This site asks a binder to handle mixed charge: arginines and glutamates crowd a largely helical surface, with a few nonpolar side chains among them. Burying a charged group costs hydration, so each needs either a partner or access to water.

The target, annotated as Group-specific protein: MIPAQVQVSIDEKAVQKFIEGELEKQINQQLLLVDINKLSELTCMSVRYLEEEILRDPRIRVHERKKNRKRWWLAQPTFKAIEEIVSEW

The starting nanobody: QVQLQESGGGLVQPGGSLRLSCAASGSLANASSDGWYRQVPGKERELVATISRDGKTDFADSARGRFTISRGNAKNTVYLQMNNLKPEDTAVYYCWSYTRGKGYETTWGQGTQVTVSS

Here is the predicted structure of the unmutated complex.
């Protein structure tokens, strides 16, 4: 016999969206490298804005890596540096 | 225009210390960040240390834990304290000052030679 249980009504769509949000955060936190398009996606800044206003800052340039004419940045220190730059707004 | 002059380089044995100074001809109070980079001839330059306007610092992995960066009280000097020096730290060290805006960026001087050798 299963005793009566207190039922908790859960919105399954809200839970699924929360889990998907948390999973995306963990994937982004595990990123090793990012390119300009990923930076644009993560920051909601246009590629043009990033090039002109963000990526020229030496705090970002110290993390830039080039291979085969493509530019990459070390993800975690670059995110930290972008947060610092934005905090100066 | 602000000019930067580096000093404090020299010959030091492994495990030793040096303090580099970067003197500005004017105030650095409006700079977005200041810092140091180094270059071994024939190799790409390496940004070594940064310090933001509000004093937050960052370092290349090769320097983290061994180097510190600071500004003088009058905000016209930037220092790089280098401890536990290794032969791999041998390079010409250049200071820089960066001001965000119309793409303005400043690098200055001839640099100062740091040689770590027994």
């Amino acid at each position: 016999m299963i005793p009566a249980q207190v039922q908790v009504s859960i919105d399954e769509k809200a839970v699924q969206k929360f889990i998907e949000g948390e999973l995306e955060k963990q994937i982004n936190q595990q990123l090793l490298l990012v390119d300009i398009n990923k930076l644009s996606e993560l920051t909601c800044m246009s590629v043009r804005y990033l090039e002109e206003e963000i990526l020229r800052d030496p705090r970002i340039r110290v993390h830039e890596r080039k291979k085969n004419r493509k530019r990459w940045w070390l993800a975690q220190p670059t995110f930290k540096a972008i947060e610092e730059i934005v905090s100066e707004w | 225009q602000v000019q930067l002059q580096e000093s404090g380089g020299g010959l030091v044995q492994p495990g030793g210390s040096l303090r580099l100074s970067c003197a500005a001809s004017g105030s650095l109070a409006n700079a977005s960040s200041d810092g140091w980079y180094r270059q071994v001839p024939g190799k790409e330059r390496e940004l070594v240390a940064t310090i933001s306007r509000d004093g937050k610092t960052d370092f290349a992995d090769s320097a983290r834990g061994r180097f510190t960066i600071s500004r003088g009280n009058a905000k016209n000097t930037v220092y790089l304290q280098m401890n536990n020096l290794k032969p791999e730290d041998t390079a010409v060290y250049y200071c820089w000052s960066y001001t965000r805006g119309k793409g303005y960026e400043t690098t200055w001087g001839q640099g100062t030679q740091v040689t770590v050798s027994s």

All structures and binding changes here were computed from modelled interfaces, and none was measured. Numbering runs sequentially along each chain, not by an antibody scheme. Changes are always in the nanobody, and "the baseline" means the best design up to that point.

## Mutant 1

Ser52→Gly, Trp96→Tyr and Tyr98→Lys came together. In CDR2, Ser52 grazed target Arg59, Glu84 and Glu88. In CDR3, both aromatics lay against target Pro58, with Tyr98 also covering Arg56 and Asp57. Versus the baseline, this was predicted to be the weaker binder. No reliable pose emerged, perhaps because the proline lost some aromatic cover.

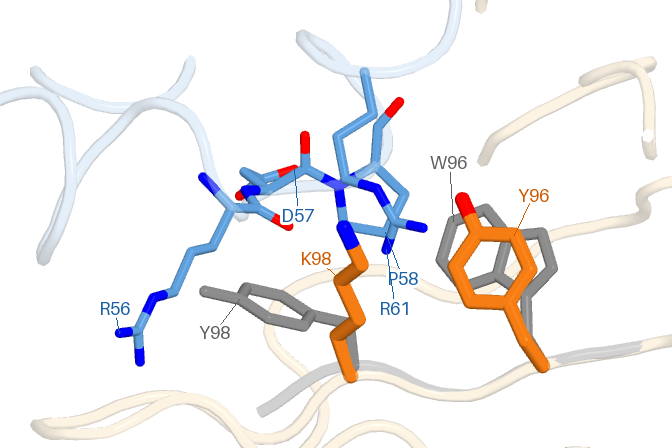
Tyr98→Lys and Trp96→Tyr overlaid on the earlier pose near target Arg56, Asp57, Pro58 and Arg61, with old side chains gray, new ones orange and target residues blue. Dashes in these pictures mark polar contacts in a single prediction; the description keeps to bonds found in a majority of the models.

## Mutant 2

Asp58→Gly removed a CDR2 side chain that brushed target His63. Taken on its own, it appeared binding-neutral in the model, though the pose was uncertain. The baseline stayed.

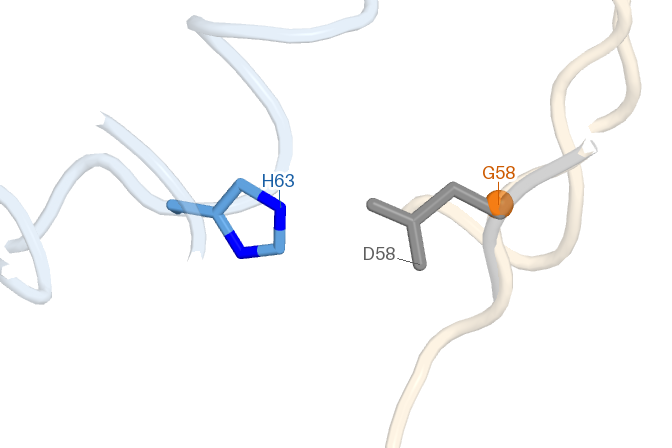
Asp58→Gly overlaid on the earlier pose beside target His63.

## Mutant 3

Glu105→Ser replaced a CDR3 acid marginally touching target Arg56. The mutant was expected to bind about as well as the baseline and was not kept. Serine found no steady partner, and the glutamate had apparently contributed little.

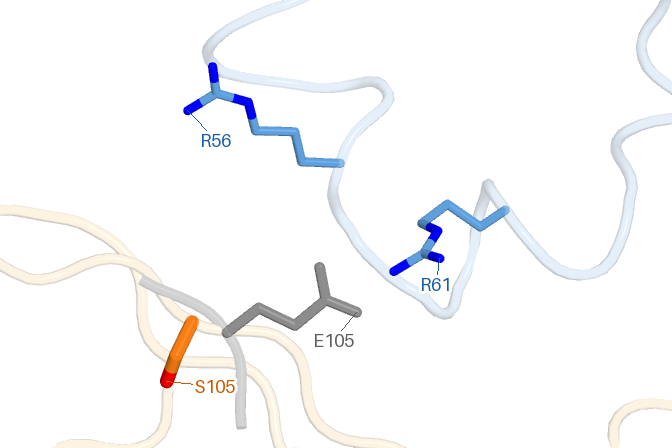
Glu105→Ser with target Arg56 and Arg61.

## Mutant 4

This combined Ser33→Ala in CDR1 with Asp54→Arg and Lys56→Asn in CDR2. Ser33 rested on target Arg59, Asp54 sat near the like-charged Glu88, and Lys56 leaned on Glu84. Predicted affinity turned out higher, making this the baseline.

The pose shifted. Ala33 still met target Arg59, Arg54 skimmed Glu84 and Ser87, and Asn56 hydrogen-bonded to Glu84. Nanobody Asp58 settled against target His63, and framework Asp61 formed a salt bridge with target Arg65. Relieving acid-to-acid repulsion plausibly helped, although no change was isolated.

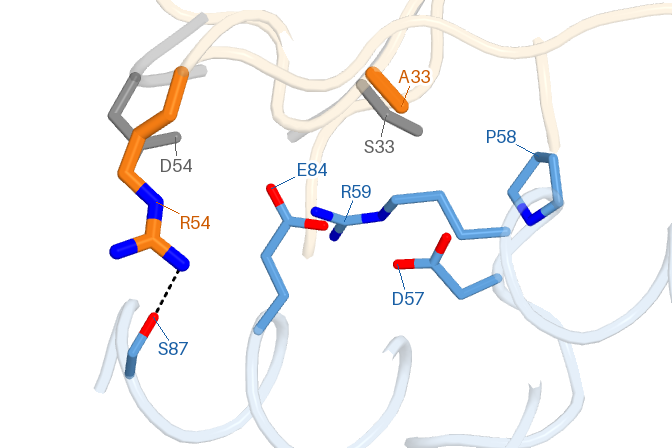
Ser33→Ala and Asp54→Arg with target Arg59, Glu84 and Ser87.

## Mutant 5

Ala33→Tyr, Thr50→Trp and Tyr98→Trp enlarged three side chains. Ala33 contacted target Arg59, CDR2's Thr50 contacted Pro58, Arg59 and Val62, and Tyr98 contacted Asp57 and Pro58. This was modelled as a far weaker binder than the baseline. It had no convincing pose, suggesting too much bulk for a close-fitting patch.

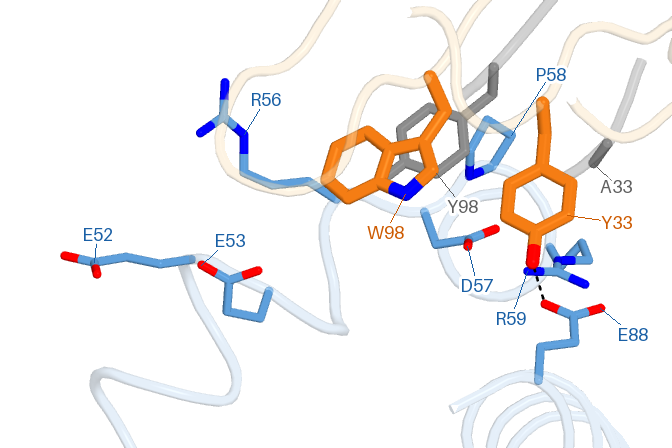
Tyr98→Trp and Ala33→Tyr around target Asp57, Pro58 and Arg59.

## Mutant 6

Tyr98→Arg replaced the ring on target Asp57 and Pro58, while Arg100→Ile replaced a CDR3 residue grazing target Glu88 and Trp89. Together they appeared to disfavor binding strongly in the model, which could not place the nanobody reliably. Arginine may be a poor substitute for a ring against proline.

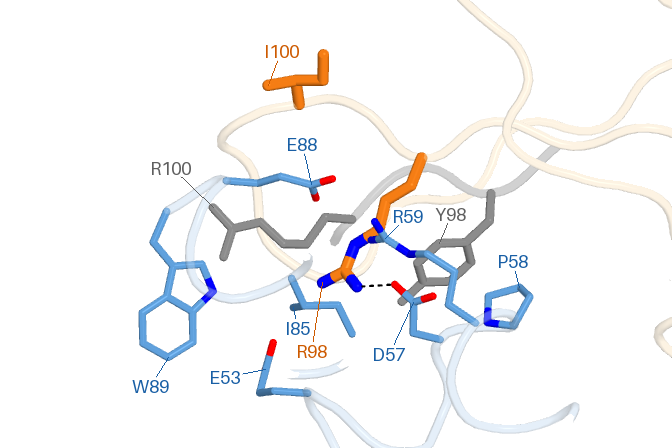
Tyr98→Arg and Arg100→Ile near target Asp57, Pro58, Glu88 and Trp89.

## Mutant 7

Arg54→Ser accompanied Tyr98→Asp. The arginine lightly touched target Glu84 and Ser87, and the tyrosine covered Asp57 and Pro58. The mutant was predicted to bind far less avidly than the baseline. Its placement was unresolved, but an acid beside target Asp57 could add repulsion to the lost packing.

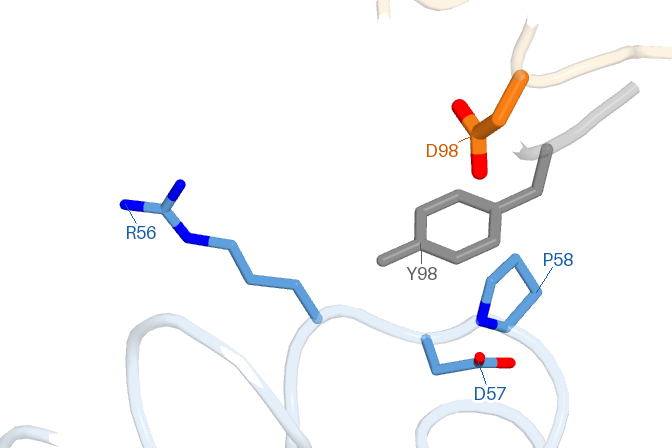
Tyr98→Asp overlaid on the earlier pose by target Arg56, Asp57 and Pro58.

## Mutant 8

Ser32→Tyr and Ser52→Lys replaced two serines, the first in CDR1 brushing target Arg59 and Glu88, the second hydrogen-bonding to Glu84. Predicted affinity came out much lower, with no dependable pose. Lysine suits glutamate in charge, but either replacement may have been too big.

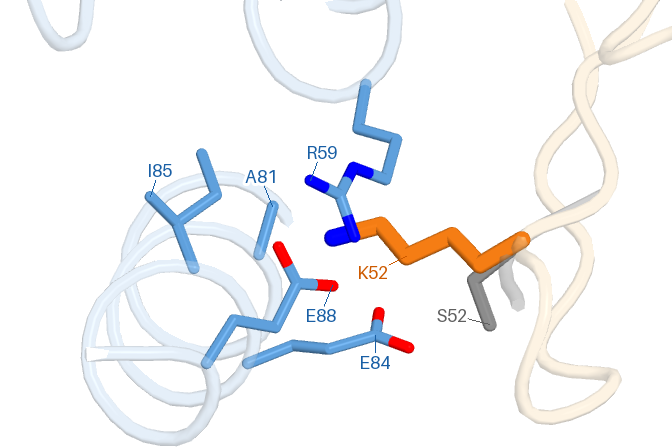
Ser52→Lys overlaid on the earlier pose among target Arg59, Glu84, Ile85 and Glu88.

## Mutant 9

Asn30→Gly altered a CDR1 residue with no steady target contact. Versus the baseline, this was computed to be a much weaker binder, and its pose was uncertain. Contacts do not explain that, though glycine might have loosened the loop.

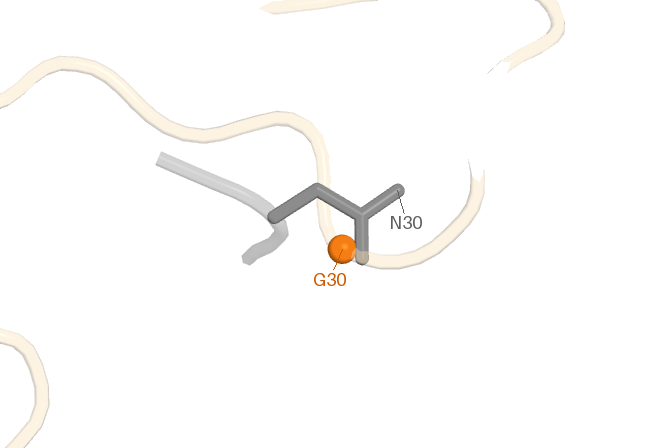
Asn30→Gly, with no target residue close enough to draw.

## Mutant 10

Ser52→Lys returned with Trp96→Glu and Glu105→Trp. In this baseline, Ser52 bonded to target Glu84, Trp96 lay on Pro58, and Glu105 formed a salt bridge with Arg61. The set appeared to disfavor predicted binding heavily. No clear pose remained, and with three interactions disturbed, the cause could not be assigned.

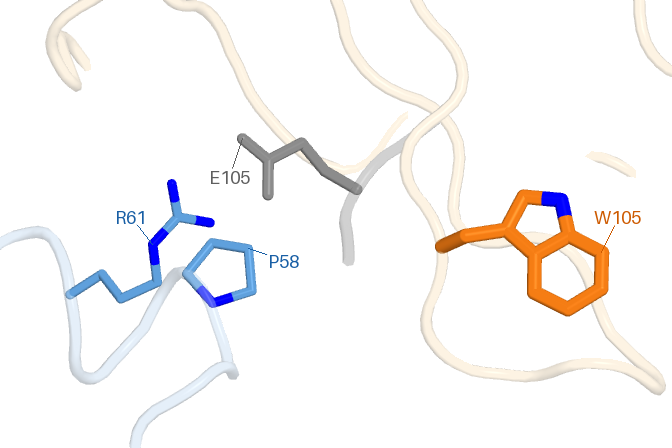
Glu105→Trp overlaid on the earlier pose near target Pro58 and Arg61.

## Mutant 11

Thr50→Asp was paired with Arg100→Asn. Thr50 nestled against target Pro58, Arg59 and Val62, while Arg100 only skirted Glu88 and Trp89. The mutant was expected to bind much less avidly than the baseline. It docked ambiguously, possibly because burying a carboxylate against proline and valine is costly.

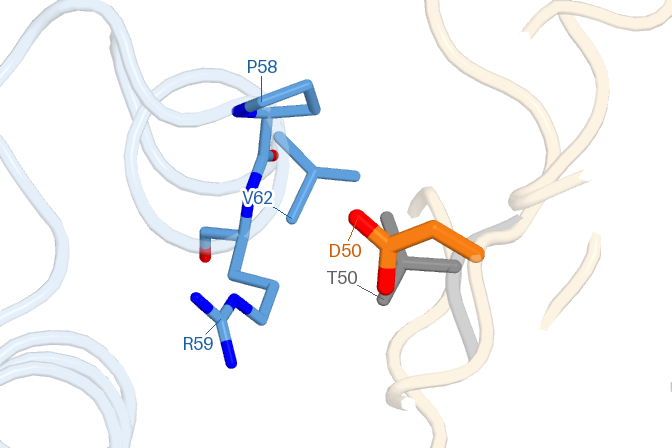
Thr50→Asp overlaid on the earlier pose against target Pro58, Arg59 and Val62.

## Mutant 12

Arg53→Lys in CDR2 and Tyr104→Lys in CDR3 replaced residues lacking steady target contacts. Predicted affinity turned out higher, and this became the baseline.

Lys104 formed a salt bridge with target Glu53, and Lys53 grazed Glu84 and Glu88. Arg54 now lay against target Glu84, although Thr50 lost contact with Arg59 and framework Arg64 approached the like-charged target Arg65. The new ion pair is an appealing explanation, but neither lysine was tested alone.

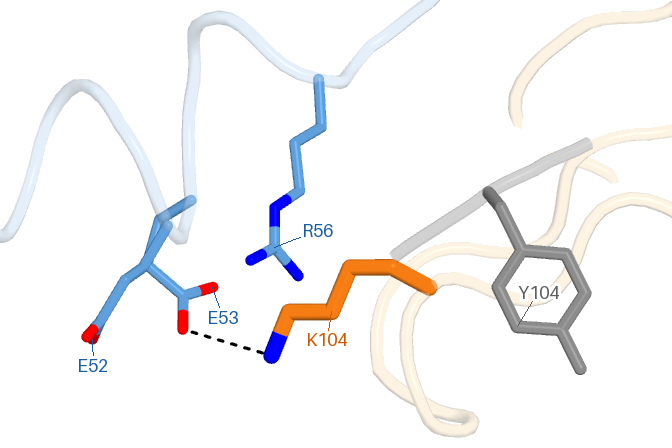
Tyr104→Lys near target Glu52, Glu53 and Arg56, with the old binder overlaid on the new pose.

## Mutant 13

Arg100→Val removed a side chain that by now formed a salt bridge with target Glu53. This was predicted to be about as good a binder as the baseline, which stayed. Valine only brushed target Asp57 and Arg59, but Lys104 leaned onto Glu53, perhaps compensating.

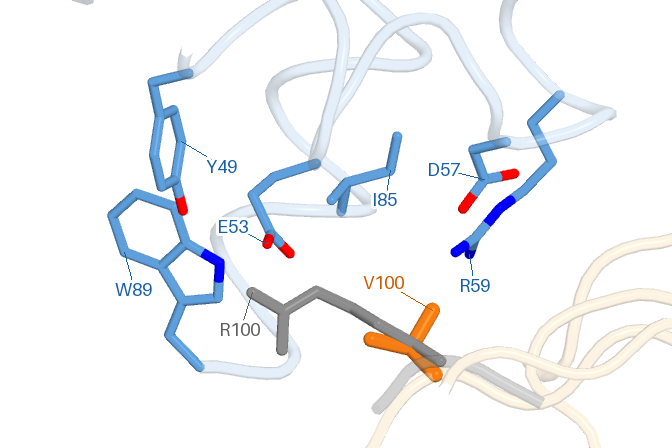
Arg100→Val with target Glu53, Asp57 and Arg59.

## Mutant 14

Ser32→Trp, Ala33→Glu and Arg54→Tyr came together. Ser32 grazed target Arg59 and Glu88, Ala33 rested on Arg59, and Arg54 lay along Glu84 while hydrogen-bonding to Ser87. The combination appeared to disfavor binding sharply in the model, leaving no trustworthy pose. Crowding around target Arg59 may have outweighed any attraction to the new glutamate.

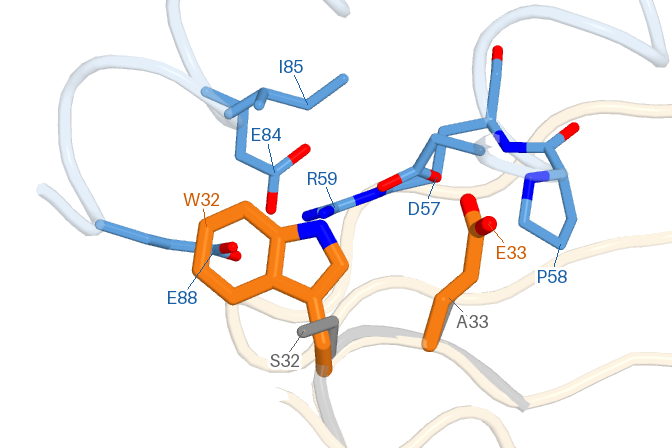
Ala33→Glu and Ser32→Trp overlaid on the earlier pose near target Arg59, Glu84 and Glu88.

## Mutant 15

Arg54→Lys and Phe59→Met were both in CDR2, where Arg54 engaged target Glu84 and Ser87 and Phe59 skimmed Val62. The mutant was predicted to bind less avidly than the baseline. Methionine kept the light touch, but lysine merely grazed target Ser87. That suggests arginine's reach and hydrogen bonding mattered beyond its charge.

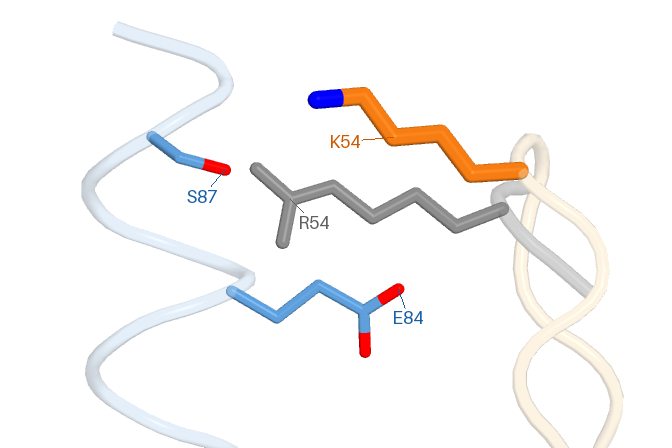
Arg54→Lys beside target Glu84 and Ser87.

## Mutant 16

Ser52→Gly removed the hydroxyl bonded to target Glu84, and Tyr98→Asn removed the ring over Asp57 and Pro58. Predicted affinity was far lower. The model offered no firm pose, and either loss could have been responsible.

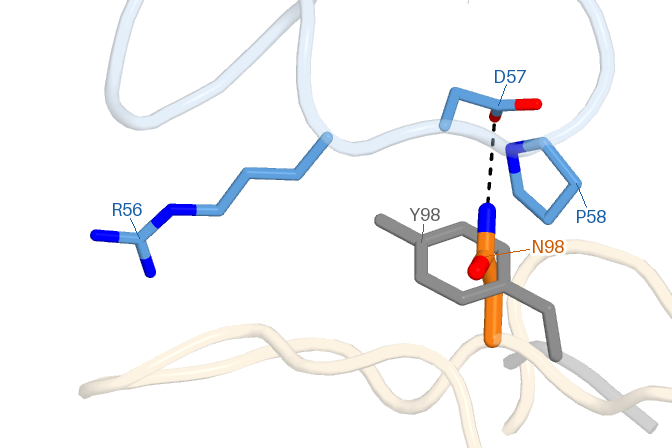
Tyr98→Asn with target Arg56, Asp57 and Pro58.

## Mutant 17

Asp58→Gly was tried again, with the aspartate now packed against target His63 and hydrogen-bonded to it. This was modelled as the stronger binder, and it replaced the baseline.

Gly58 only brushed target Val62 and His63, but its neighbors gained: Ser52 met target Arg59, Arg54 made a backbone hydrogen bond with Glu84, and Asn56 bonded to Lys80. Glycine may have let CDR2 seat better. The same change had looked neutral in mutant 2, so its value apparently depended on context.

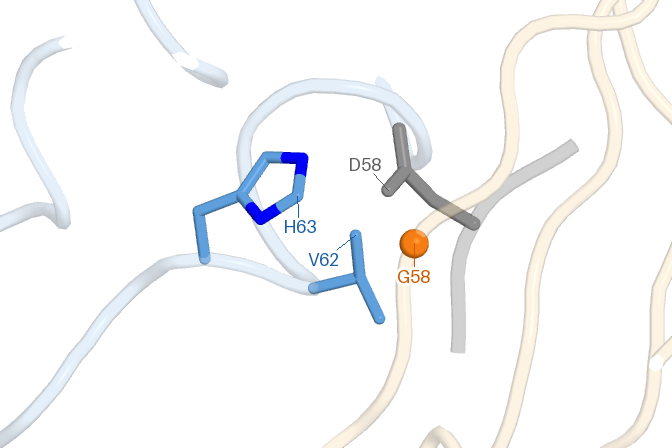
Asp58→Gly beside target Val62 and His63.

## Mutant 18

Tyr98→Phe took the hydroxyl off the ring covering target Asp57 and Pro58. On its own, it appeared binding-neutral in the model and was not kept. Phenylalanine preserved both contacts, implying that the ring did the work.

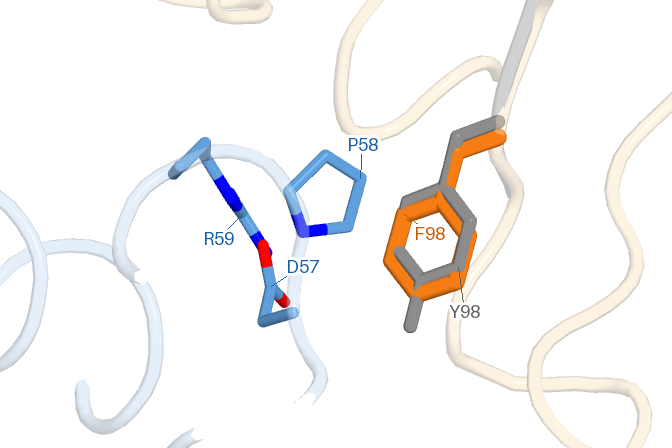
Tyr98→Phe against target Asp57, Pro58 and Arg59.

## Mutant 19

Trp96→Phe, Thr99→Trp and Glu105→Thr were all in CDR3. Trp96 lay on target Pro58, while the other two had no steady contact in this baseline. The mutant was predicted to bind more avidly than the baseline and was kept.

Phe96 stayed on the proline, Trp99 and Thr105 found no lasting partners, and Arg100 gained a salt bridge with target Asp57. A subtly reshaped loop could explain this, but no single change can be credited.

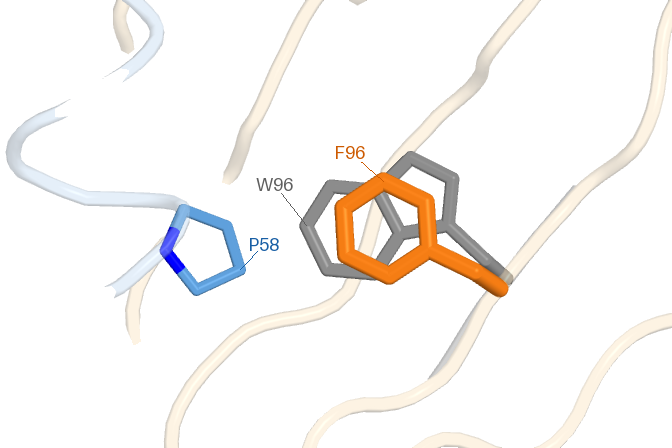
Trp96→Phe against target Pro58.

## The resulting design

The best design was mutant 19, which carried the changes from mutants 4, 12 and 17 as well. It had a confidently modelled interface and was predicted to bind far better than the start.

Its sequence: QVQLQESGGGLVQPGGSLRLSCAASGSLANASADGWYRQVPGKERELVATISKRGNTGFADSARGRFTISRGNAKNTVYLQMNNLKPEDTAVYYCFSYWRGKGKTTTWGQGTQVTVSS

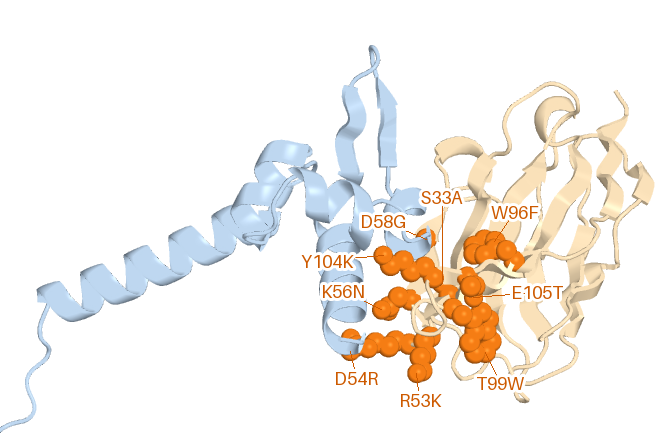
The final complex, with the target pale blue, the nanobody pale orange and side chains that differ from the start as orange spheres.

## What this target wants

The predictions favor nonpolar cover for target Pro58 and Val62. Nanobody Leu47 and Thr50 touched both, while Phe96 and Tyr98 put rings on the proline. Phenylalanine also served at 98. Small residues at 32, 33 and 52 suited the space around target Arg59.

Around that core, they favor well-placed polar partners. Nanobody Ser52, Arg54 and Asn56 all bonded to target Glu84, with Arg54 also reaching Glu83 and Ser87, and Asn56 reaching Lys80. Lys104 and Arg100 paired with target Glu53, though Arg100 looked replaceable when tested. In the framework, Tyr37 bonded to target Arg61 and Asp61 to target Arg65. Glycine at nanobody position 58 helped in the later pose.

They argue against bulk at nanobody positions 32, 33, 50 and 52, charge at 50, 96 or 98, losing the ring at 98, and replacing Ser52 or Arg54. Those warnings rest on combined changes, so they are tentative individually. Glycine at 30 was the one change predicted to weaken binding greatly by itself, even though the asparagine it replaced had no steady target contact.